Researcher: The target is the rod shape-determining protein RodA from Neisseriaceae, possibly just one domain of it: MQFQEHSQTGGWEVETDGEGRLKINGRVFESAVCLAGGACRPAAERTPQDLSPASFEALPAEGARPEVVIVGTGAKQQFLHPRLNAALAAHGIGIEYMSTAAACRTLMMLQSEGREVWAWLWPSEKAV

The starting nanobody, numbered sequentially along its chain, is: EVQLVESGGGLVQAGGSLRLSCVASGITLSNNNMAWYRQPPGNERDWVATIMPGNIHYADSVKGRFTVSRDNAKNTLYLQMNSLEPEDTATYYCWDLDDNIWGQGTLVTVSS

In silico complex, binder last:
Amino acid sequence: MQFQEHSQTGGWEVETDGEGRLKINGRVFESAVCLAGGACRPAAERTPQDLSPASFEALPAEGARPEVVIVGTGAKQQFLHPRLNAALAAHGIGIEYMSTAAACRTLMMLQSEGREVWAWLWPSEKAV
Amino acid sequence: EVQLVESGGGLVQAGGSLRLSCVASGITLSNNNMAWYRQPPGNERDWVATIMPGNIHYADSVKGRFTVSRDNAKNTLYLQMNSLEPEDTATYYCWDLDDNIWGQGTLVTVSS
């Protein structure tokens, strides 16, 4: 018996729907999501501005470290505090902020090329 | 209306260099997430490089030979291609990931 699709070996299939919700591997989410280490979890951070270095301390045990973290900040790109960028750069991790629609495209593109990429995605309607 | 127009393609000998340009109109490229793709004859589009405000990523096949950059004053994205090989023969496209807009492409032919 199969509870998941075997064709998911290449990474996450991610998009926004017409109402700004997240659709991840065919499943709809109305709240923010964290995609890290092959897991899809509810984001602990309520808004993109709540991201901090602590958000990344729950790394999987010695698994692949992300090359870059992609943050979808909702309907529009939001710029976050520069100190977070600096804290991650000290560990060799890039971070990029963009609209959630762009984040979905960017995440899937980088994953398809074998990059280890983590994402925090906020639904698009929440940006207003 | 939003447009991306690539140029700079042409015929070049193996080992040579070309610089491709992608000029945007109707949008401002600064802080946009942009990518270069290529489509070899008879094949699907392959990713080449992505430039984001703080990060640049390259396909392994072009790393060290190709450099992506942008000039915000000219609203232009560049792809500098060095040490070209016949396998680099393709139509090269720029893609605006933020607006989901593709250019028309420019053909690069690398002869041995």

Modeller: All structures and outcomes here are computed predictions, with no binding measurements behind them.

Researcher: Is the D98S mutant, in the binder's CDR3, predicted to out-bind the starting sequence?

Modeller: Yes, it is. Serine keeps the backbone hydrogen bond to target R105. Nearby, binder N33 gains a hydrogen bond to target T106 and binder L97 settles against it, though binder W95 leaves R105. A small, neutral side chain may let the loop sit more snugly. This mutant becomes the parent sequence.

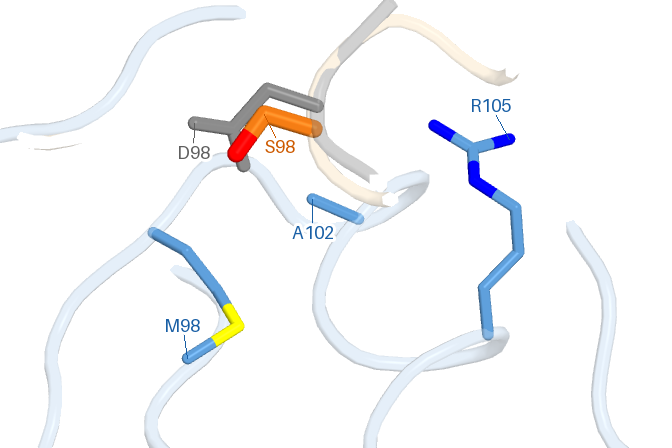
D98S beside target M98, A102 and R105, with the old side chain gray, the new one orange and the target's residues blue. Only one of the repeated predictions is pictured each time, with dashes for its possible hydrogen bonds; the discussion ignores those that don't recur across predictions.

Researcher: How would you tag M52L, in CDR2: better, worse or a tie?

Modeller: Much worse, by prediction. Leucine keeps methionine's contact with target E96 and adds T106, while binder W95 returns to target R105. Those contacts don't explain the drop. Methionine stays.

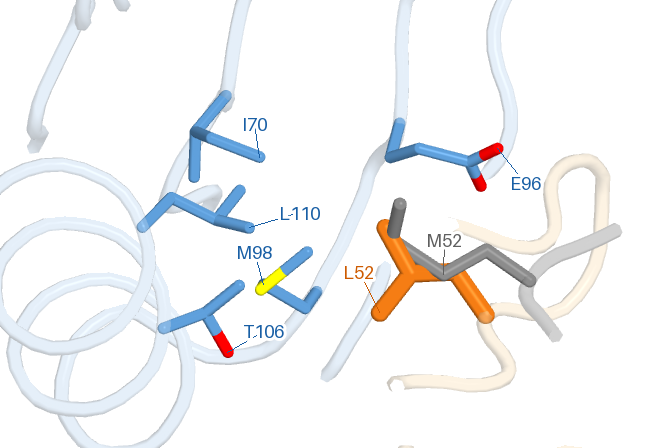
M52L among target E96, M98, T106 and L110.

Researcher: Is L97G, in CDR3, modelled as a stronger or weaker binder than the parent sequence?

Modeller: A weaker one. The backbone bond to target R105 survives, but glycine has no side chain to cover T106 and M109. New contacts from binder N31 to target Q77 and binder W95 to R105 apparently don't compensate, so leucine remains.

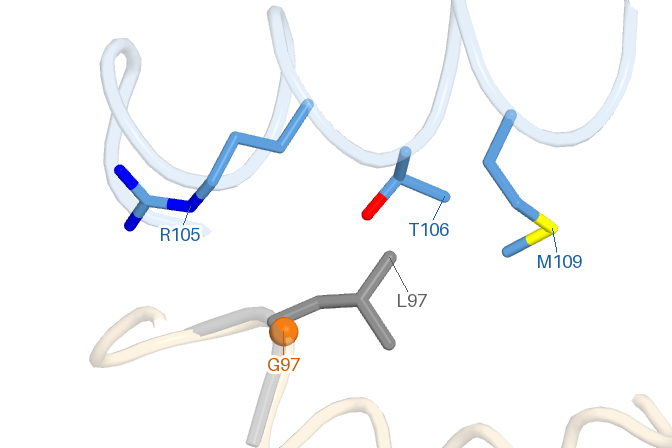
L97G with target R105, T106 and M109.

Researcher: Can L97I beat the parent sequence?

Modeller: No, the prediction is about a tie. Isoleucine holds the same backbone bond and leans on target R105 instead of T106 and M109. Given the glycine result, hydrophobic bulk seems useful here, with some freedom in shape. The parent sequence keeps leucine.

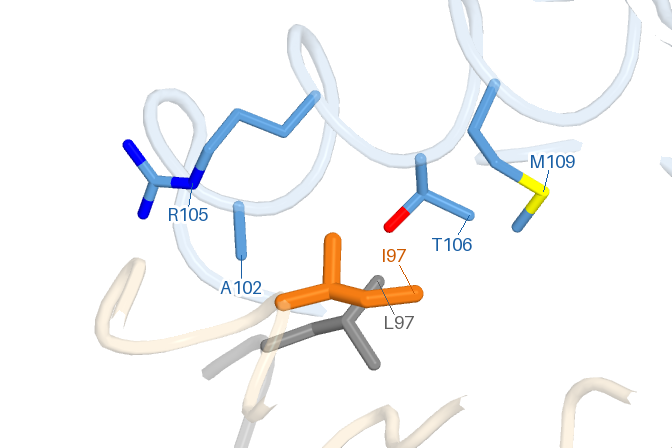
L97I with target A102, R105, T106 and M109.

Researcher: Better, worse or level for H57F, in CDR2?

Modeller: Better, in the model. Histidine rests on target L110, whereas phenylalanine also reaches E67, V68 and R115. Its nonpolar ring probably suits a patch formed by valine, leucine and the carbon stems of the charged residues. F57 joins the parent sequence.

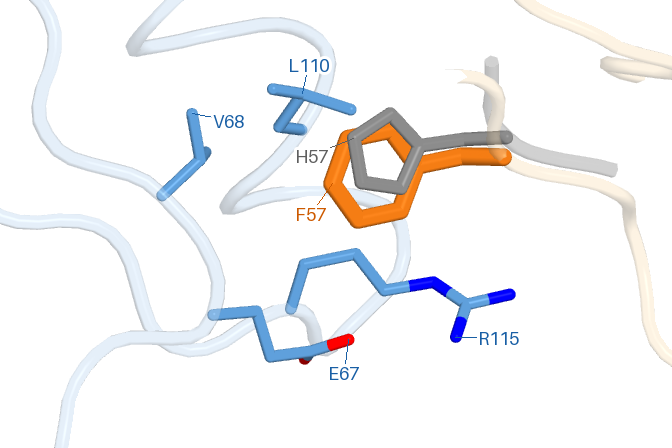
H57F facing target E67, V68, L110 and R115.

Researcher: Does S98I, in CDR3, strengthen or weaken predicted binding?

Modeller: It weakens it greatly. The backbone still bonds to target R105, but neighboring binder L97 loses target M109. A bulky, branched residue may distort the loop where serine fits easily. Serine stays.

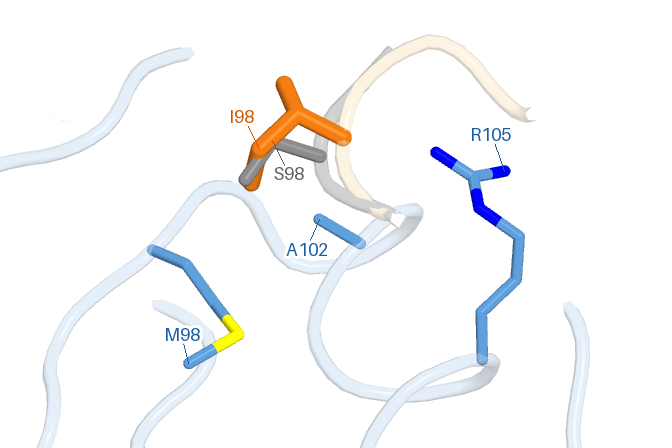
S98I near target M98, A102 and R105.

Researcher: Could N33R, in CDR1, outdo the parent sequence?

Modeller: No, it is predicted to fall far short. Asparagine lies against target M98 and hydrogen-bonds to T106. With arginine, the model cannot place the binder reliably. The long, charged side chain may not fit that space, and N33 is retained.

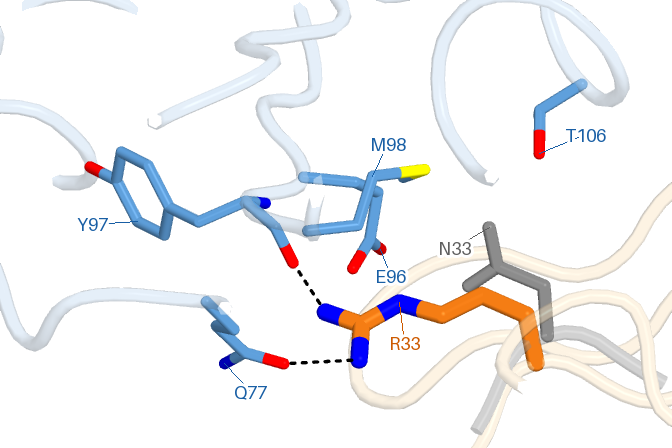
N33R with target Q77, E96, Y97, M98 and T106.

Researcher: What tag goes on F57R and Y58K in CDR2, together with N100S in CDR3?

Modeller: Far worse, as computed, with no dependable binding arrangement. In the parent sequence, F57 covers the target's V68 and L110 patch, Y58 makes a backbone bond to target R115, and N100 touches target R105. Adding positive charges near R115 could be repulsive, but no change can be blamed individually. None is kept.

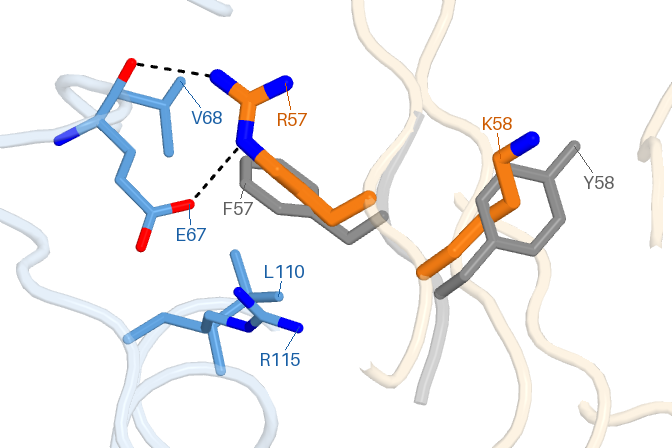
F57R and Y58K near target E67, V68, L110 and R115.

Researcher: Would you expect a stronger or weaker binder from N33D?

Modeller: A much weaker one is predicted, and its placement is uncertain. Aspartate is about asparagine's size, but it is charged and cannot donate a hydrogen bond. Together with arginine, this suggests that the spot by target M98 and T106 prefers a neutral residue. Asparagine stays.

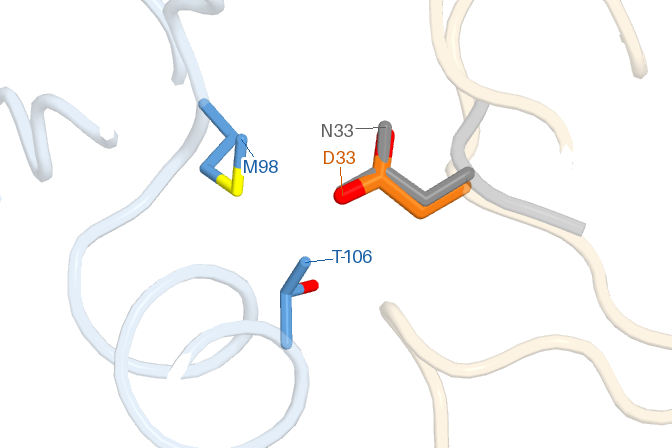
N33D, laid onto the earlier design's pose, beside target M98 and T106.

Researcher: Can P53N and N55Y in CDR2, plus L97D in CDR3, out-bind the parent sequence?

Modeller: No, the prediction is far worse and offers no trustworthy complex. Binder P53 only grazes target E96, but N55 hydrogen-bonds to it, and L97 covers target T106 and M109. Replacing that amide or putting a charge on that patch could each be costly; this mutant cannot separate the effects. All are dropped.

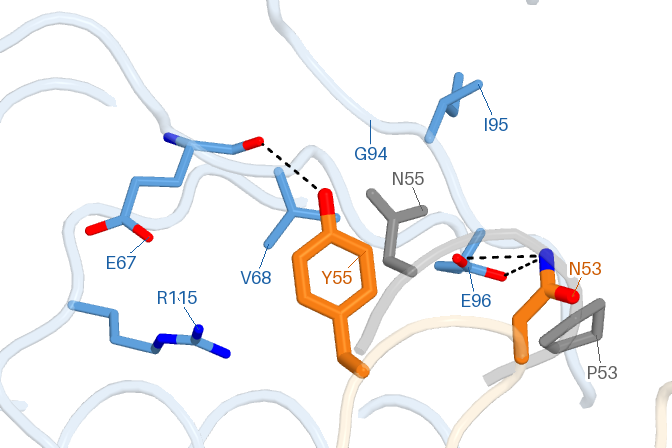
N55Y and P53N with target V68, G94, I95 and E96.

Researcher: Is F57E better, worse or tied?

Modeller: Predicted to be far worse. Glutamate keeps target L110 and forms a salt bridge with R115, as does binder D60. But it loses target V68 and puts a negative charge near E67. Repulsion and lost nonpolar contact probably outweigh the salt bridges. Phenylalanine remains.

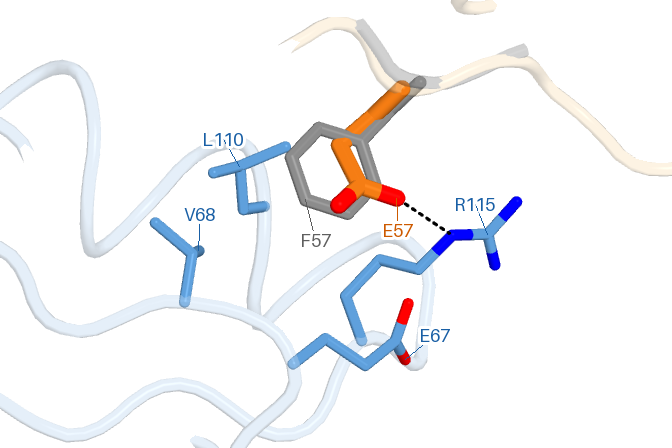
F57E among target E67, V68, L110 and R115.

Researcher: Stronger or weaker with P53G alone?

Modeller: Much weaker by prediction, with no convincing placement on the target. Proline hardly touches target E96, so lost contact explains little. Glycine next to binder G54 may leave CDR2 too flexible. The change is discarded.

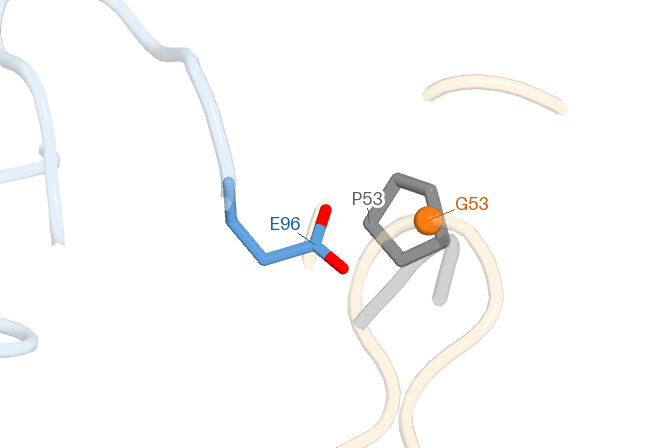
P53G beside target E96.

Researcher: Can N100W, in CDR3, improve on the parent sequence?

Modeller: No, it falls well short in the model. Tryptophan touches target R105 just as asparagine does, while binder W95 loses target M109. The large ring finds no new partner and may disturb the loop. N100 stays.

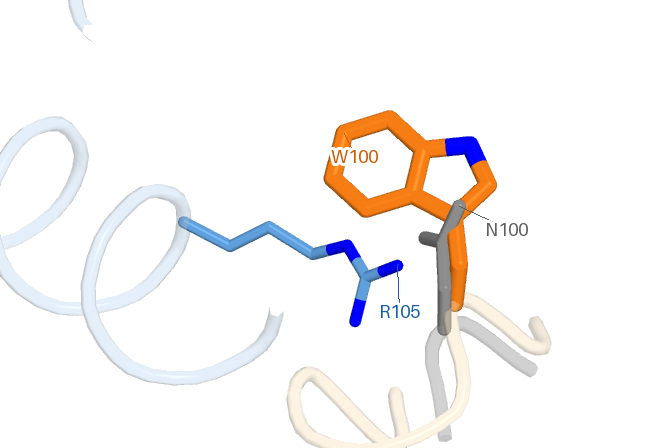
N100W beside target R105.

Researcher: How would you label F57I: better, worse or a tie?

Modeller: Roughly a predicted tie. Of the ring's partners, isoleucine keeps only target L110, while binder D60 gains a salt bridge to target R115. An aromatic ring seems dispensable if a sizeable hydrophobic residue replaces it. F57 remains in the parent sequence.

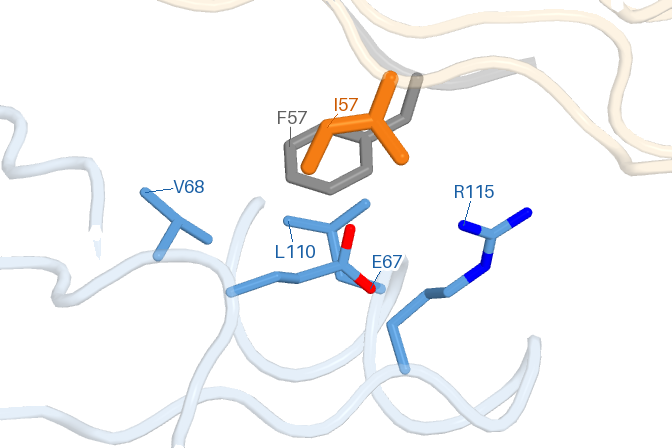
F57I with target E67, V68, L110 and R115.

Researcher: And is F57V a stronger or weaker binder?

Modeller: Weaker, the model says. Valine touches target L110 and R115 but not E67 or V68. In the binder's framework, Y37 gains target M109, W47 gains L110 and D60 pairs with R115. The contacts don't explain why isoleucine ties and valine loses, though valine may simply be too small. It is not adopted.

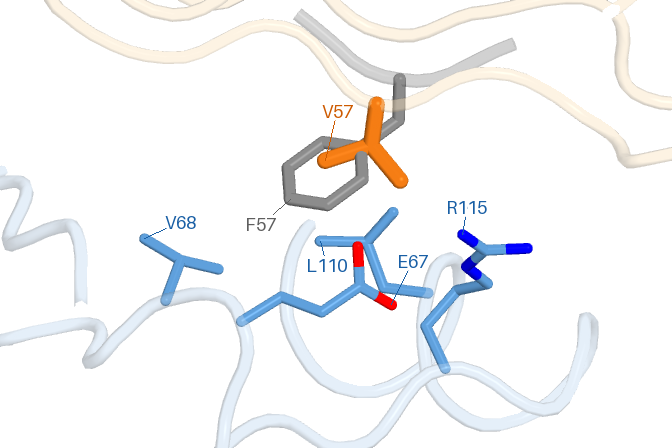
F57V with target E67, V68, L110 and R115.

Researcher: Can N55Y on its own beat the parent sequence?

Modeller: No, its predicted binding is far poorer. Tyrosine keeps the backbone bond to target E96 and reaches G94, but gives up asparagine's side-chain hydrogen bond and close fit with E96. That interaction appears important, so N55 stays.

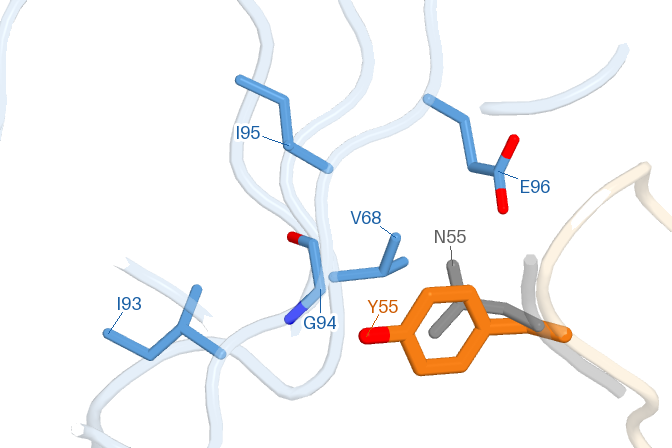
N55Y along target G94, I95 and E96.

Researcher: Better, worse or even for P53V?

Modeller: Better, as predicted. Where proline merely brushes target E96, valine makes a backbone hydrogen bond to it and rests against target F79. Binder N31 also gains a backbone bond to target Q77. Valine has the backbone NH that proline lacks and, unlike glycine, offers nonpolar bulk and restrains the loop, which may explain the gain. V53 enters the parent sequence.

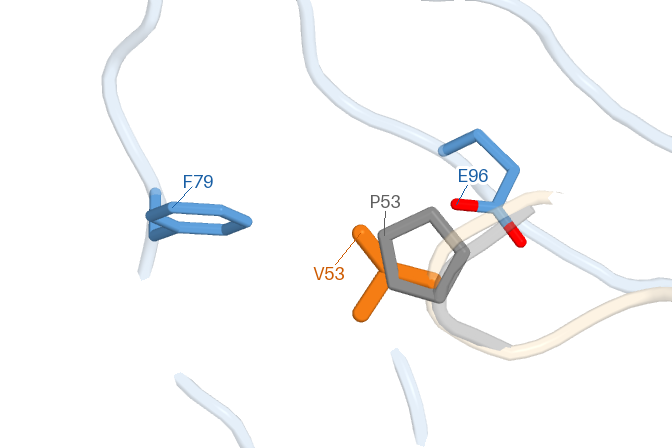
P53V with target F79 and E96.

Researcher: Do M52L and G54Y in CDR2, with L97I in CDR3, make a stronger or weaker binder?

Modeller: A stronger one, by prediction. Tyrosine keeps glycine's backbone bond to target E96 and adds packing against F79, E96 and Y97. Binder L52 adds target T106, binder I97 trades target M109 for R105, and binder F57 loses target E67. The tyrosine is a plausible contributor, but it is never tested alone. On an earlier parent sequence, M52L is much worse and L97I ties, so context may matter. All three are carried forward.

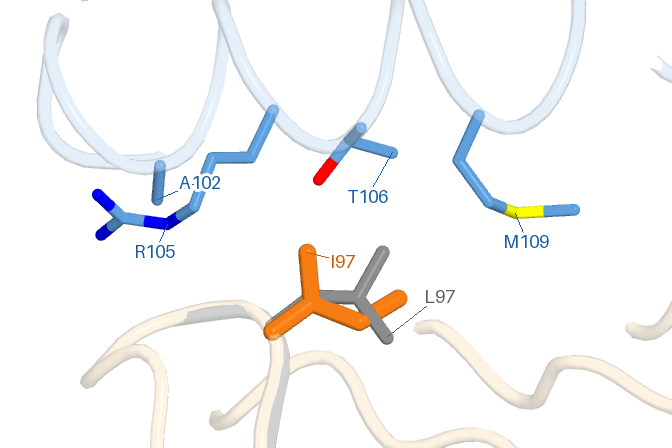
L97I, one of this mutant's changes, with target A102, R105, T106 and M109.

Researcher: Can N55K and F57L in CDR2, with W95V in CDR3, out-bind that parent sequence?

Modeller: No, they are predicted to fall far behind. Lysine keeps the backbone bond to target E96 but swaps the side-chain bond for one to the backbone of E67. Leucine holds only target L110, and valine loses tryptophan's contact with target M109. Binder L52 also leaves target T106, and binder Y54 leaves target F79 and Y97. Binder Y37 reaching M109 and D60 pairing with R115 seem insufficient to compensate. The blame cannot be apportioned, and none of the changes is kept.

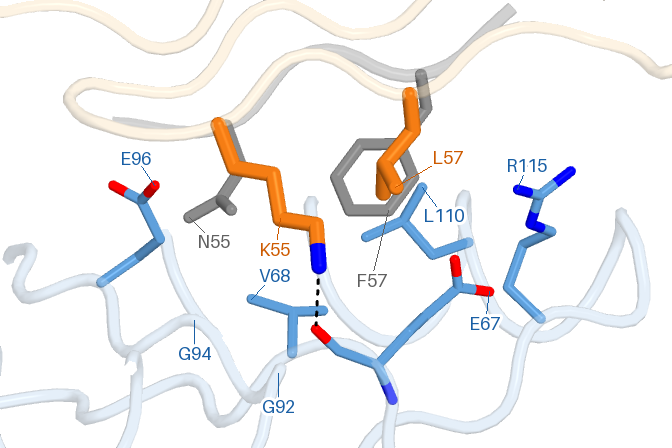
N55K and F57L near target E67, V68, E96, L110 and R115.

Researcher: Which design comes out best overall?

Modeller: The one carrying M52L, P53V, G54Y, H57F, L97I and D98S. It is predicted to bind far better than the start, with a confidently modelled interface. Its sequence is: EVQLVESGGGLVQAGGSLRLSCVASGITLSNNNMAWYRQPPGNERDWVATILVYNIFYADSVKGRFTVSRDNAKNTLYLQMNSLEPEDTATYYCWDISDNIWGQGTLVTVSS

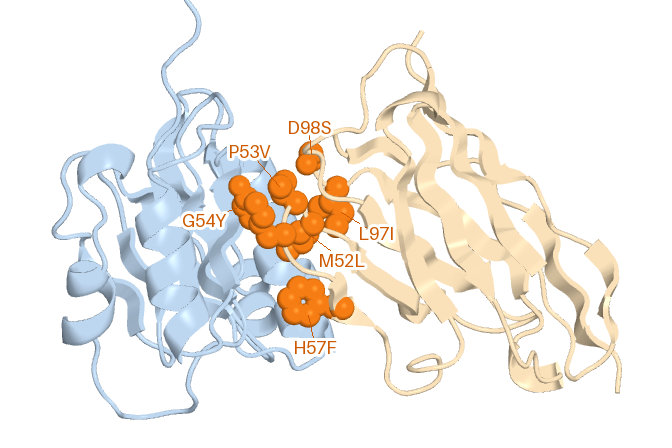
The whole final complex, with the target pale blue, the binder pale orange and the side chains that differ from the start as orange spheres.

Researcher: What does this target want from a binder?

Modeller: The predictions favor a CDR2 that hydrogen-bonds to the target's strand at E96, through the backbone at binder positions 53 to 55 and the side chain of N55. Valine at 53 and tyrosine at 54 cover target F79, though the tyrosine and L52 are supported only in combination. Binder position 57 needs a sizeable hydrophobic residue, phenylalanine or isoleucine, against target L110, with the Y58 backbone holding target R115.

Along the target's helix, they favor the neutral binder N33 at T106, leucine or isoleucine at binder 97, and a small serine at binder 98, with both of the latter positions bonding to target R105 through the backbone. Binder W47, T50 and W95 cover target M109.

They disfavor charge at binder 33, glutamate or valine at 57, glycine at 53 or 97, and bulky replacements at 55, 98 or 100. An extra salt bridge to target R115 is no guarantee of better predicted binding, since it also appears in mutants that fare much worse.